The target was a GntR family transcriptional regulator from Streptomycetaceae.

Target sequence: MPERSPRGTYLRLADALRAQISGDPTASLPSEAGLMELHGVSRTTVKRALDMIAAEGLIRSKPGIGWIVVGQEQKPPIFDQLAAMVAELNVGDPFPSEKHLTEQTGAARGTVRRALAQLEGAGILEVRHGKGRRVRALPAAQV

Starting nanobody, numbered sequentially along the chain: DVQLQASGGGSVQAGGSLRLSCVASQNVLNGLASGWYRQVPGSQRERVALIVAGQKVYAGSVEGRFTISRDNAKNSIYLQMNNLKPEDSAVYYCRADAYGIYWGQGTQVTVSS

Backbone model:
Amino acid sequence: MPERSPRGTYLRLADALRAQISGDPTASLPSEAGLMELHGVSRTTVKRALDMIAAEGLIRSKPGIGWIVVGQEQKPPIFDQLAAMVAELNVGDPFPSEKHLTEQTGAARGTVRRALAQLEGAGILEVRHGKGRRVRALPAAQV
Amino acid sequence: DVQLQASGGGSVQAGGSLRLSCVASQNVLNGLASGWYRQVPGSQRERVALIVAGQKVYAGSVEGRFTISRDNAKNSIYLQMNNLKPEDSAVYYCRADAYGIYWGQGTQVTVSS
């Protein structure tokens, strides 16, 4: 039997953090102090949980900033996120559905629709009857 | 640091099949975009298949023959390549964009006539 200890506590915290990261990989993590307060646990418990999920490759420490989700440094405005998706595609490619976009961005459908309308108005996307949207032109290149 | 490890390449006769795998050491494959590119020596890398916010796109030359998939629990993406042709011979690279670009080292695919 494992000894009576906070080991189970840090494992439950690690599970909660994995679920949070999996559910929204672009969301920032609370600070260590924030996690202590939110979960009612010691700093040692928080540090063990964070070290565990860091060893799994889900997060990393960034000096002066704290813990960040690997590959998800910050979340730009919705319009910029959609424009970045266009930049990954070629002219004529199908563009992701509103459902896929709300799932990816975490934004309300209305916010996604407004960003799509802006891209359509700029000539970047086109709507095809019964077929969703396609890339019509790429945004101005950046280096 | 972030590592993308591609595997599953090899030699196969025309008409054959291969399945490529890419495992990420960190959570970068479910970001903005992830997928496969290929390169023949002396040419630029070209897109083979990509997932962008759940939307799959394929190069015209592989559509109907190749299938990309992603398994988030295993932090992996796959490329099932069927009915391979000699022109599919290349080094295949996995790539992730999670607001930062990550490339794998590549795996050689050789299709003989």
């Amino acid at each position: 039997m494992p000894e009576r200890s906070p080991r189970g506590t840090y494992l439950r915290l690690a599970d909660a953090l994995r679920a949070q990261i999996s559910g929204d990989p672009t969301a920032s993590l609370p600070s260590e102090a924030g996690l202590m307060e939110l979960h009612g646990v010691s700093r040692t418990t928080v540090k063990r949980a964070l070290d565990m999920i860091a060893a799994e490759g889900l997060i990393r420490s960034k000096p002066g900033i704290g813990w960040i989700v690997v590959g998800q440094e910050q979340k730009p405005p919705i319009f910029d996120q959609l424009a970045a998706m266009v930049a990954e595609l070629n002219v004529g490619d199908p563009f992701p559905s509103e459902k896929h976009l709300t799932e990816q961005t975490g934004a309300a459908r209305g916010t996604v629709r407004r960003a799509l309308a802006q891209l359509e108005g700029a000539g970047i996307l086109e709507v095809r009857h019964g077929k969703g949207r396609r890339v019509r032109a790429l945004p101005a290149a950046q280096v | 640091d972030v590592q993308l490890q591609a595997s599953g390449g090899g030699s196969v006769q025309a008409g054959g099949s291969l399945r490529l795998s890419c495992v990420a050491s960190q959570n970068v494959l479910n970001g903005l975009a992830s997928g496969w590119y290929r390169q023949v020596p002396g040419s630029q890398r070209e897109r083979v298949a990509l997932i962008v916010a759940g939307q799959k796109v394929y190069a015209g030359s592989v559509e109907g023959r190749f299938t990309i998939s992603r398994d988030n629990a295993k932090n992996s993406i796959y490329l099932q390549m069927n009915n391979l042709k000699p022109e599919d011979s290349a080094v295949y690279y996995c790539r992730a964009d999670a607001y930062g670009i990550y490339w794998g080292q590549g795996t050689q695919v050789t299709v003989s006539s």

All structures and outcomes here were computed, and none was tested by experiment.

The first step, Q55→L/K56→I, appeared neutral for predicted binding, and the starting design remained the running best. In CDR2, Q55 had rested on the target's P94 and P96, and leucine also reached F95. Position 56 made no lasting contact as either residue. The binder's A53 lost its backbone hydrogen bond to the target's H100, which may have offset any gain.

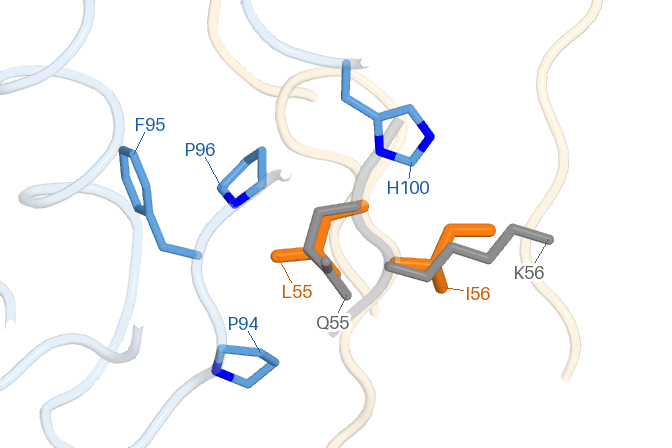
Q55→L/K56→I beside the target's P94, F95, P96 and H100, with old side chains gray, new ones orange and target residues blue. These views use one predicted model apiece and draw its polar contacts as dashes; the description keeps to bonds found in a majority of the models.

G54→Q/D97→R/G100→E registered a predicted affinity gain and became the running best. In CDR3, D97 had placed a negative charge beside the target's E88, and arginine turned that repulsion into a salt bridge. Q54 lay against the target's H100 and hydrogen-bonded to E103. The binder's E100 made a backbone hydrogen bond to the target's E73, despite their like charges. The charge reversal was an attractive explanation, but it was not isolated.

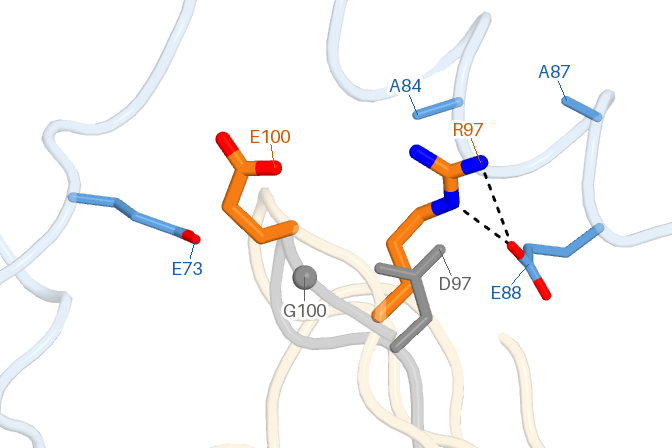
D97→R/G100→E near the target's E73, A84, A87 and E88.

For the N27→H/Q55→I variant, predicted affinity stayed about level, and the running best was unchanged. Position 27 in CDR1 remained off the interface. Isoleucine, like leucine, extended the contact to the target's F95, but the binder's Q54 lost its bond to the target's E103.

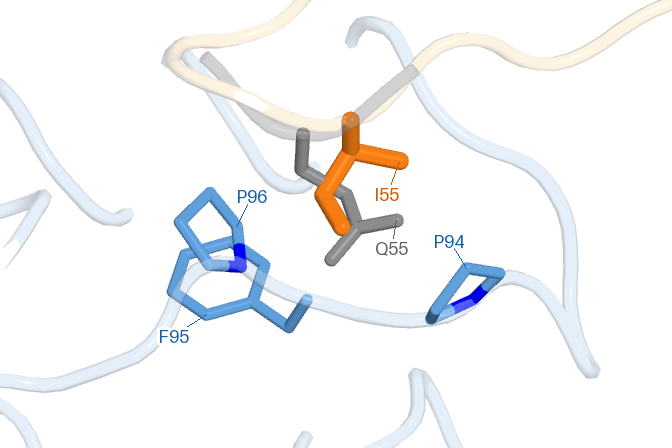
Q55→I beside the target's P94, F95 and P96.

The modelled grip of G31→S/A33→D/Y99→R/Y102→F loosened sharply, with no reliable binding pose. The binder's A33 had touched the target's E88, where aspartate would probably be repelled. Y99 had spread across the target's T26, E73, K75, P76 and Q81, and Y102 had hydrogen-bonded to E73, which a phenylalanine side chain cannot do. G31 had bonded to the target's Q104 through its backbone. Any of these mutations might have contributed.

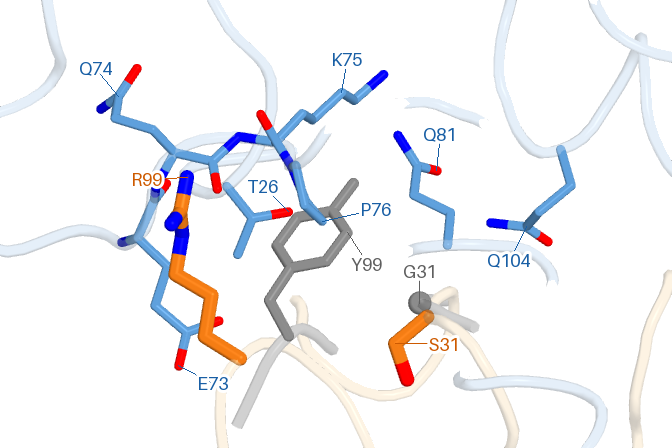
Y99→R/G31→S laid onto the earlier design's pose, near the target's E73, K75, P76, Q81 and Q104.

A33→D/I101→N was predicted to be strongly unfavorable for binding, and again the model could not place the binder with confidence. Because I101 had made no stable contact, suspicion fell on the mutation shared with the previous step, which set an acid against the target's E88.

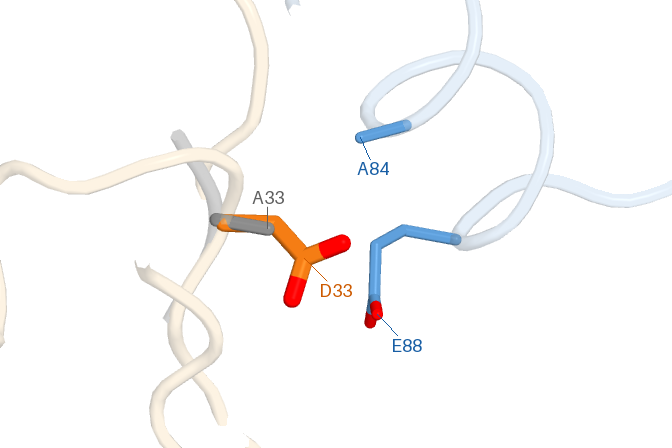
A33→D laid onto the earlier design's pose, near the target's A84 and E88.

With N27→Y/A33→Y/A53→L, predicted affinity fell far below the running best, and no dependable pose emerged. N27 had been away from the target, whereas A33 had sat against its E88 and A53 against its M85, P96 and Q104. Larger side chains may have crowded these close approaches.

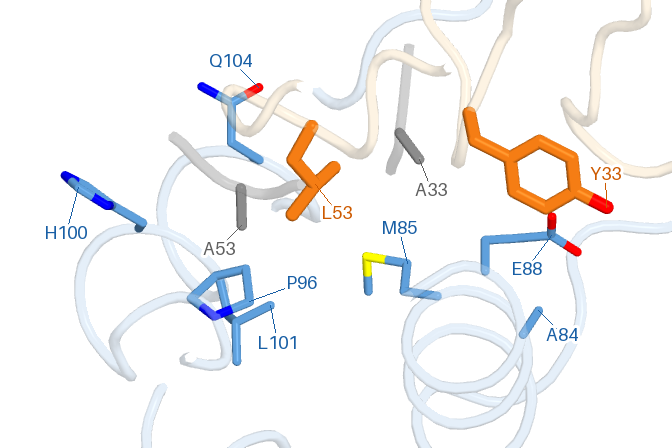
A53→L/A33→Y near the target's M85, E88, P96 and Q104.

V52→I/R95→S appeared to compromise predicted binding severely. I52 kept valine's hydrophobic contacts with the target's M85 and L89 and added P96. Serine in CDR3, however, gave up R95's salt bridge to the target's E88. That loss was the likelier cause, and a new hydrogen bond from the binder's Y37 to E88 apparently could not replace it.

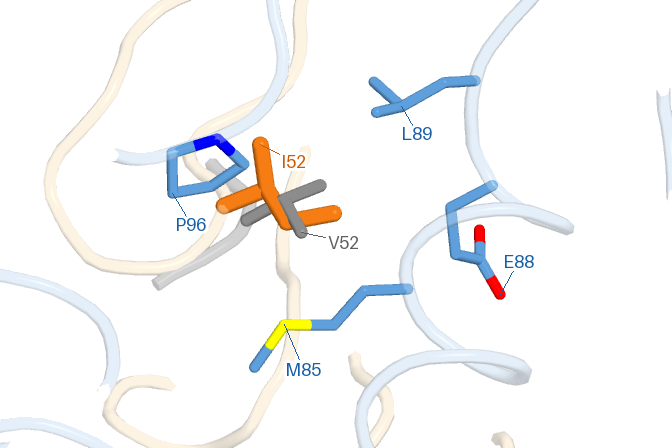
V52→I beside the target's M85, E88, L89 and P96.

L32→Y/A53→I/R97→N/Y102→R registered a large predicted affinity loss. The bulkier Y32 and I53 added contacts with the target's A84 and H100, respectively. But N97 offered the target's E88 a hydrogen bond in place of a salt bridge, and R102 only grazed E73, to which tyrosine had bonded. The extra surface seemed a poor exchange for these polar interactions.

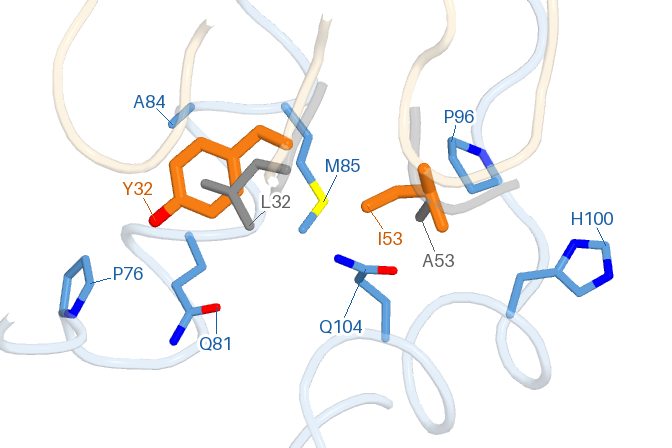
A53→I/L32→Y near the target's Q81, A84, M85, P96 and H100.

For L50→I/V52→I/Y99→D, computed affinity fell steeply. Both CDR2 isoleucines preserved their predecessors' contacts, with I52 also touching the target's E88. D99 lost tyrosine's whole footprint, and the neighboring E100 lost its backbone bond to the target's E73. A short acid probably could not substitute for a broad ring beside that glutamate.

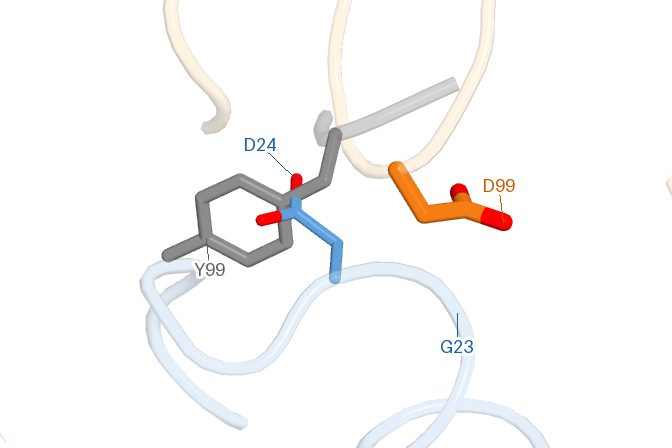
Y99→D with the old binder laid onto the new pose, near the target's G23 and D24.

The predicted grip of G31→R/V52→I/Q55→L/K56→I tightened, making it the running best. R31 in CDR1 kept the backbone bond to the target's Q104 and added a salt bridge to E73. I52 stayed on the target's M85 and L89, L55 covered P94 through P96, and I56 remained out of contact. Since Q55→L/K56→I had been neutral in the starting design, the new salt bridge was a plausible source of the gain, though it was not tested separately.

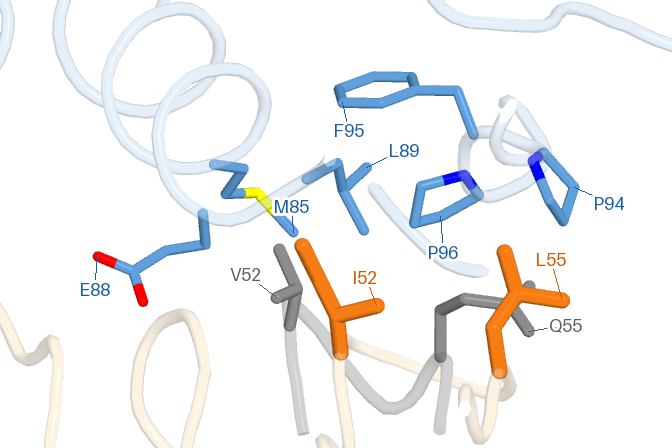
V52→I/Q55→L beside the target's M85, L89, P94, F95 and P96.

L50→F/Y99→S was strongly unfavorable for modelled binding. F50 touched the target's E88 much as leucine had. S99 hydrogen-bonded to the target's E73 but abandoned K75, P76 and Q81, suggesting that hydrogen bonding could not stand in for the ring's surface.

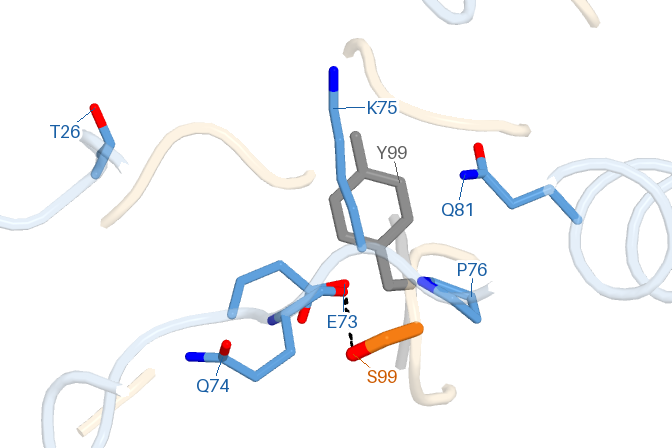
Y99→S near the target's E73, K75, P76 and Q81.

With L55→N/Y99→R, predicted affinity was lower than that of the running best. Polar N55 retained only the target's P96. R99 found no lasting partner despite the acidic E73 nearby, and the binder's Y102 also let go of that residue. Positive charge alone did not seem to suit position 99.

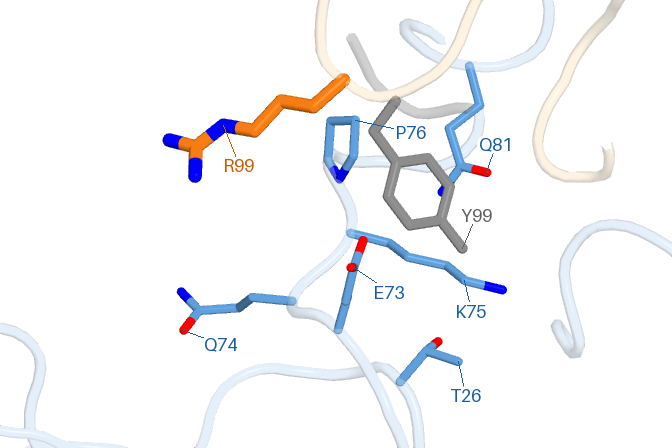
Y99→R near the target's E73, K75, P76 and Q81.

Q26→Y/L32→F/L55→Q appeared to weaken predicted binding greatly. Position 26 of the binder stayed off the interface, and F32 met the target's Q81 and M85 as leucine had. Q55 gave up the target's F95 and P96 but bonded to the backbone of P94, while the binder's Y102 lost its bond to the target's E73. Glutamine had served at position 55 before, and these contacts did not explain so large a drop.

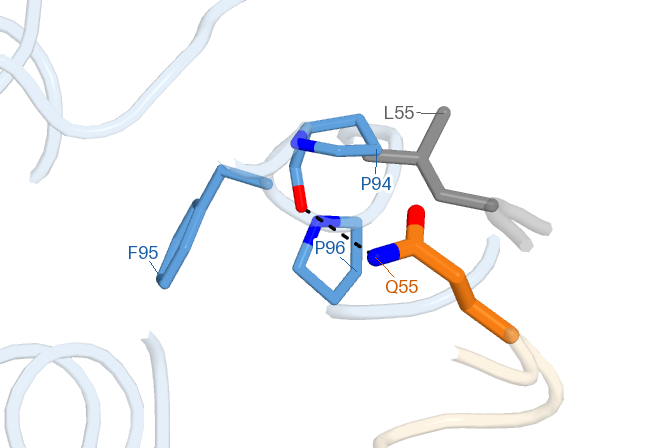
L55→Q beside the target's P94, F95 and P96.

R95→S/Y99→E registered a predicted affinity loss. Serine again removed a salt bridge to the target's E88, and E99 kept only the contact with P76. The binder's E100 and Y102 lost their hydrogen bonds to the target's E73, hinting that Y99 helped position this stretch of CDR3.

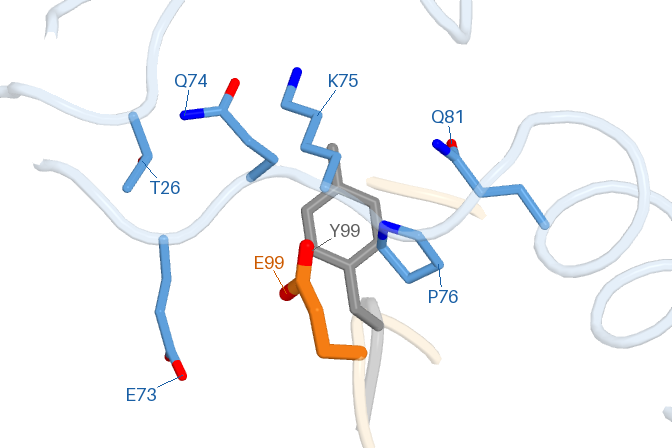
Y99→E near the target's E73, K75, P76 and Q81.

For R31→W/Y99→R, expected affinity fell sharply. W31 kept the backbone bond to the target's Q104 and leaned on Q74 and K75, but forfeited the salt bridge to E73. R99 merely bonded to the backbone of the target's Q74. Both positions had thus released E73, a likely reason for the decline.

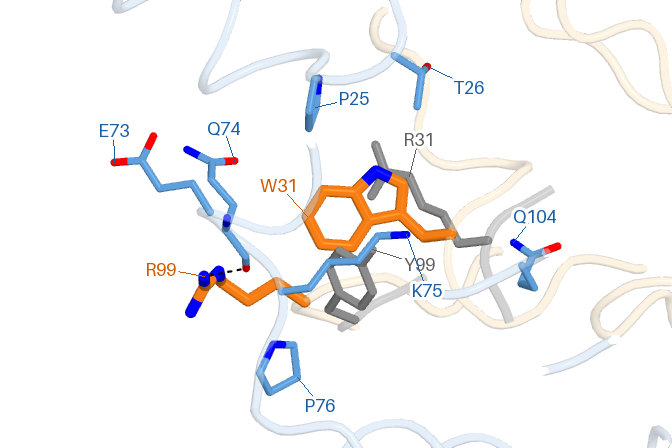
Y99→R/R31→W near the target's E73, Q74, K75, P76 and Q104.

The modelled grip of V57→L/I101→V tightened, and this variant became the running best. V57 in CDR2 had only brushed the target's L89 and D93, whereas the longer leucine settled against D93 and P94. V101 scarcely reached the target's E88, so the better fit at position 57 was the more probable cause.

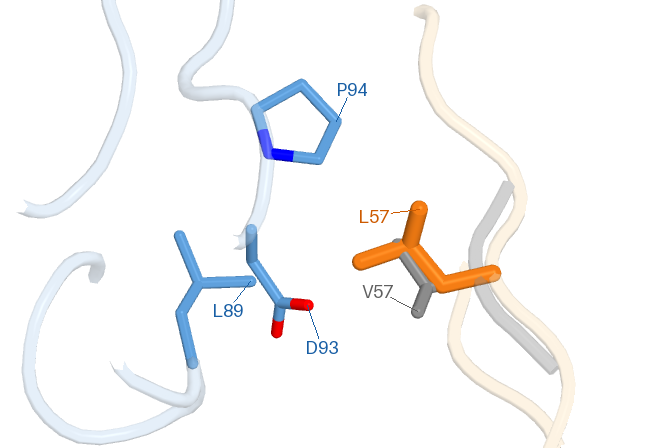
V57→L beside the target's L89, D93 and P94.

L55→F/R97→I was predicted to be unfavorable for binding. F55 covered the same target residues as leucine. I97 still touched the target's A84 and E88 but could not form a salt bridge, and the binder's N30 and R31 lost their backbone bonds to the target's Q104. As with asparagine at position 97, contact without charge seemed insufficient.

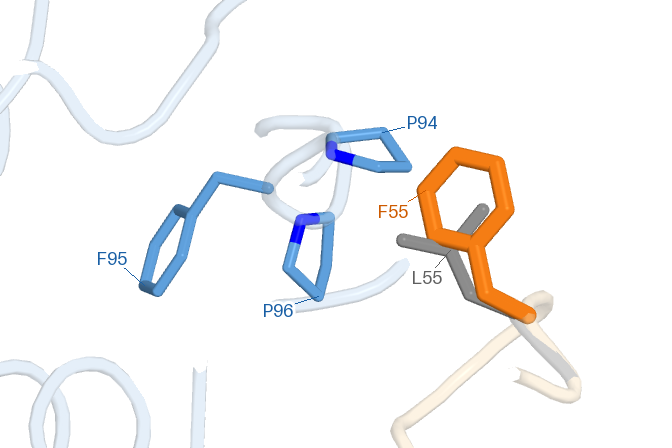
L55→F beside the target's P94, F95 and P96.

The best design overall combined G54→Q/D97→R/G100→E, G31→R/V52→I/Q55→L/K56→I and V57→L/I101→V. It had a confidently modelled interface and was predicted to bind far better than the starting nanobody.

Final sequence: DVQLQASGGGSVQAGGSLRLSCVASQNVLNRLASGWYRQVPGSQRERVALIIAQLILYAGSVEGRFTISRDNAKNSIYLQMNNLKPEDSAVYYCRARAYEVYWGQGTQVTVSS

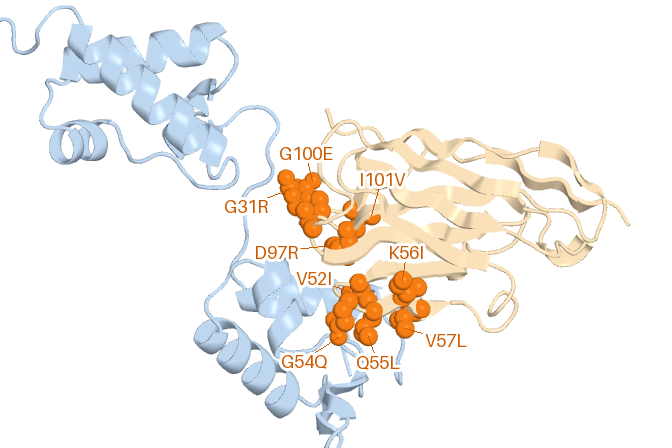
The final complex, with the target pale blue, the binder pale orange and side chains that differ from the start as orange spheres.

Taken together, the predictions favored a binder that met the target's acids with arginines: R95 and R97 at E88, R31 at E73, and the framework's R47 at D93. They favored tyrosines at binder positions 99 and 102, the first spanning the target's E73, K75, P76 and Q81 and the second hydrogen-bonding to E73. Aliphatic side chains suited the nonpolar surfaces, with the binder's L32 and I52 on the target's M85, and L55 and L57 along the loop from D93 to P96. Alanine remained the safest choice at binder positions 33 and 53.

The mutations to avoid, by these predictions, were an acid or a bulky ring at position 33, loss of the positive charge at 95 or 97, and replacement of Y99 with a small or charged residue. Because mutations always came in groups, these preferences were inferences from recurring patterns.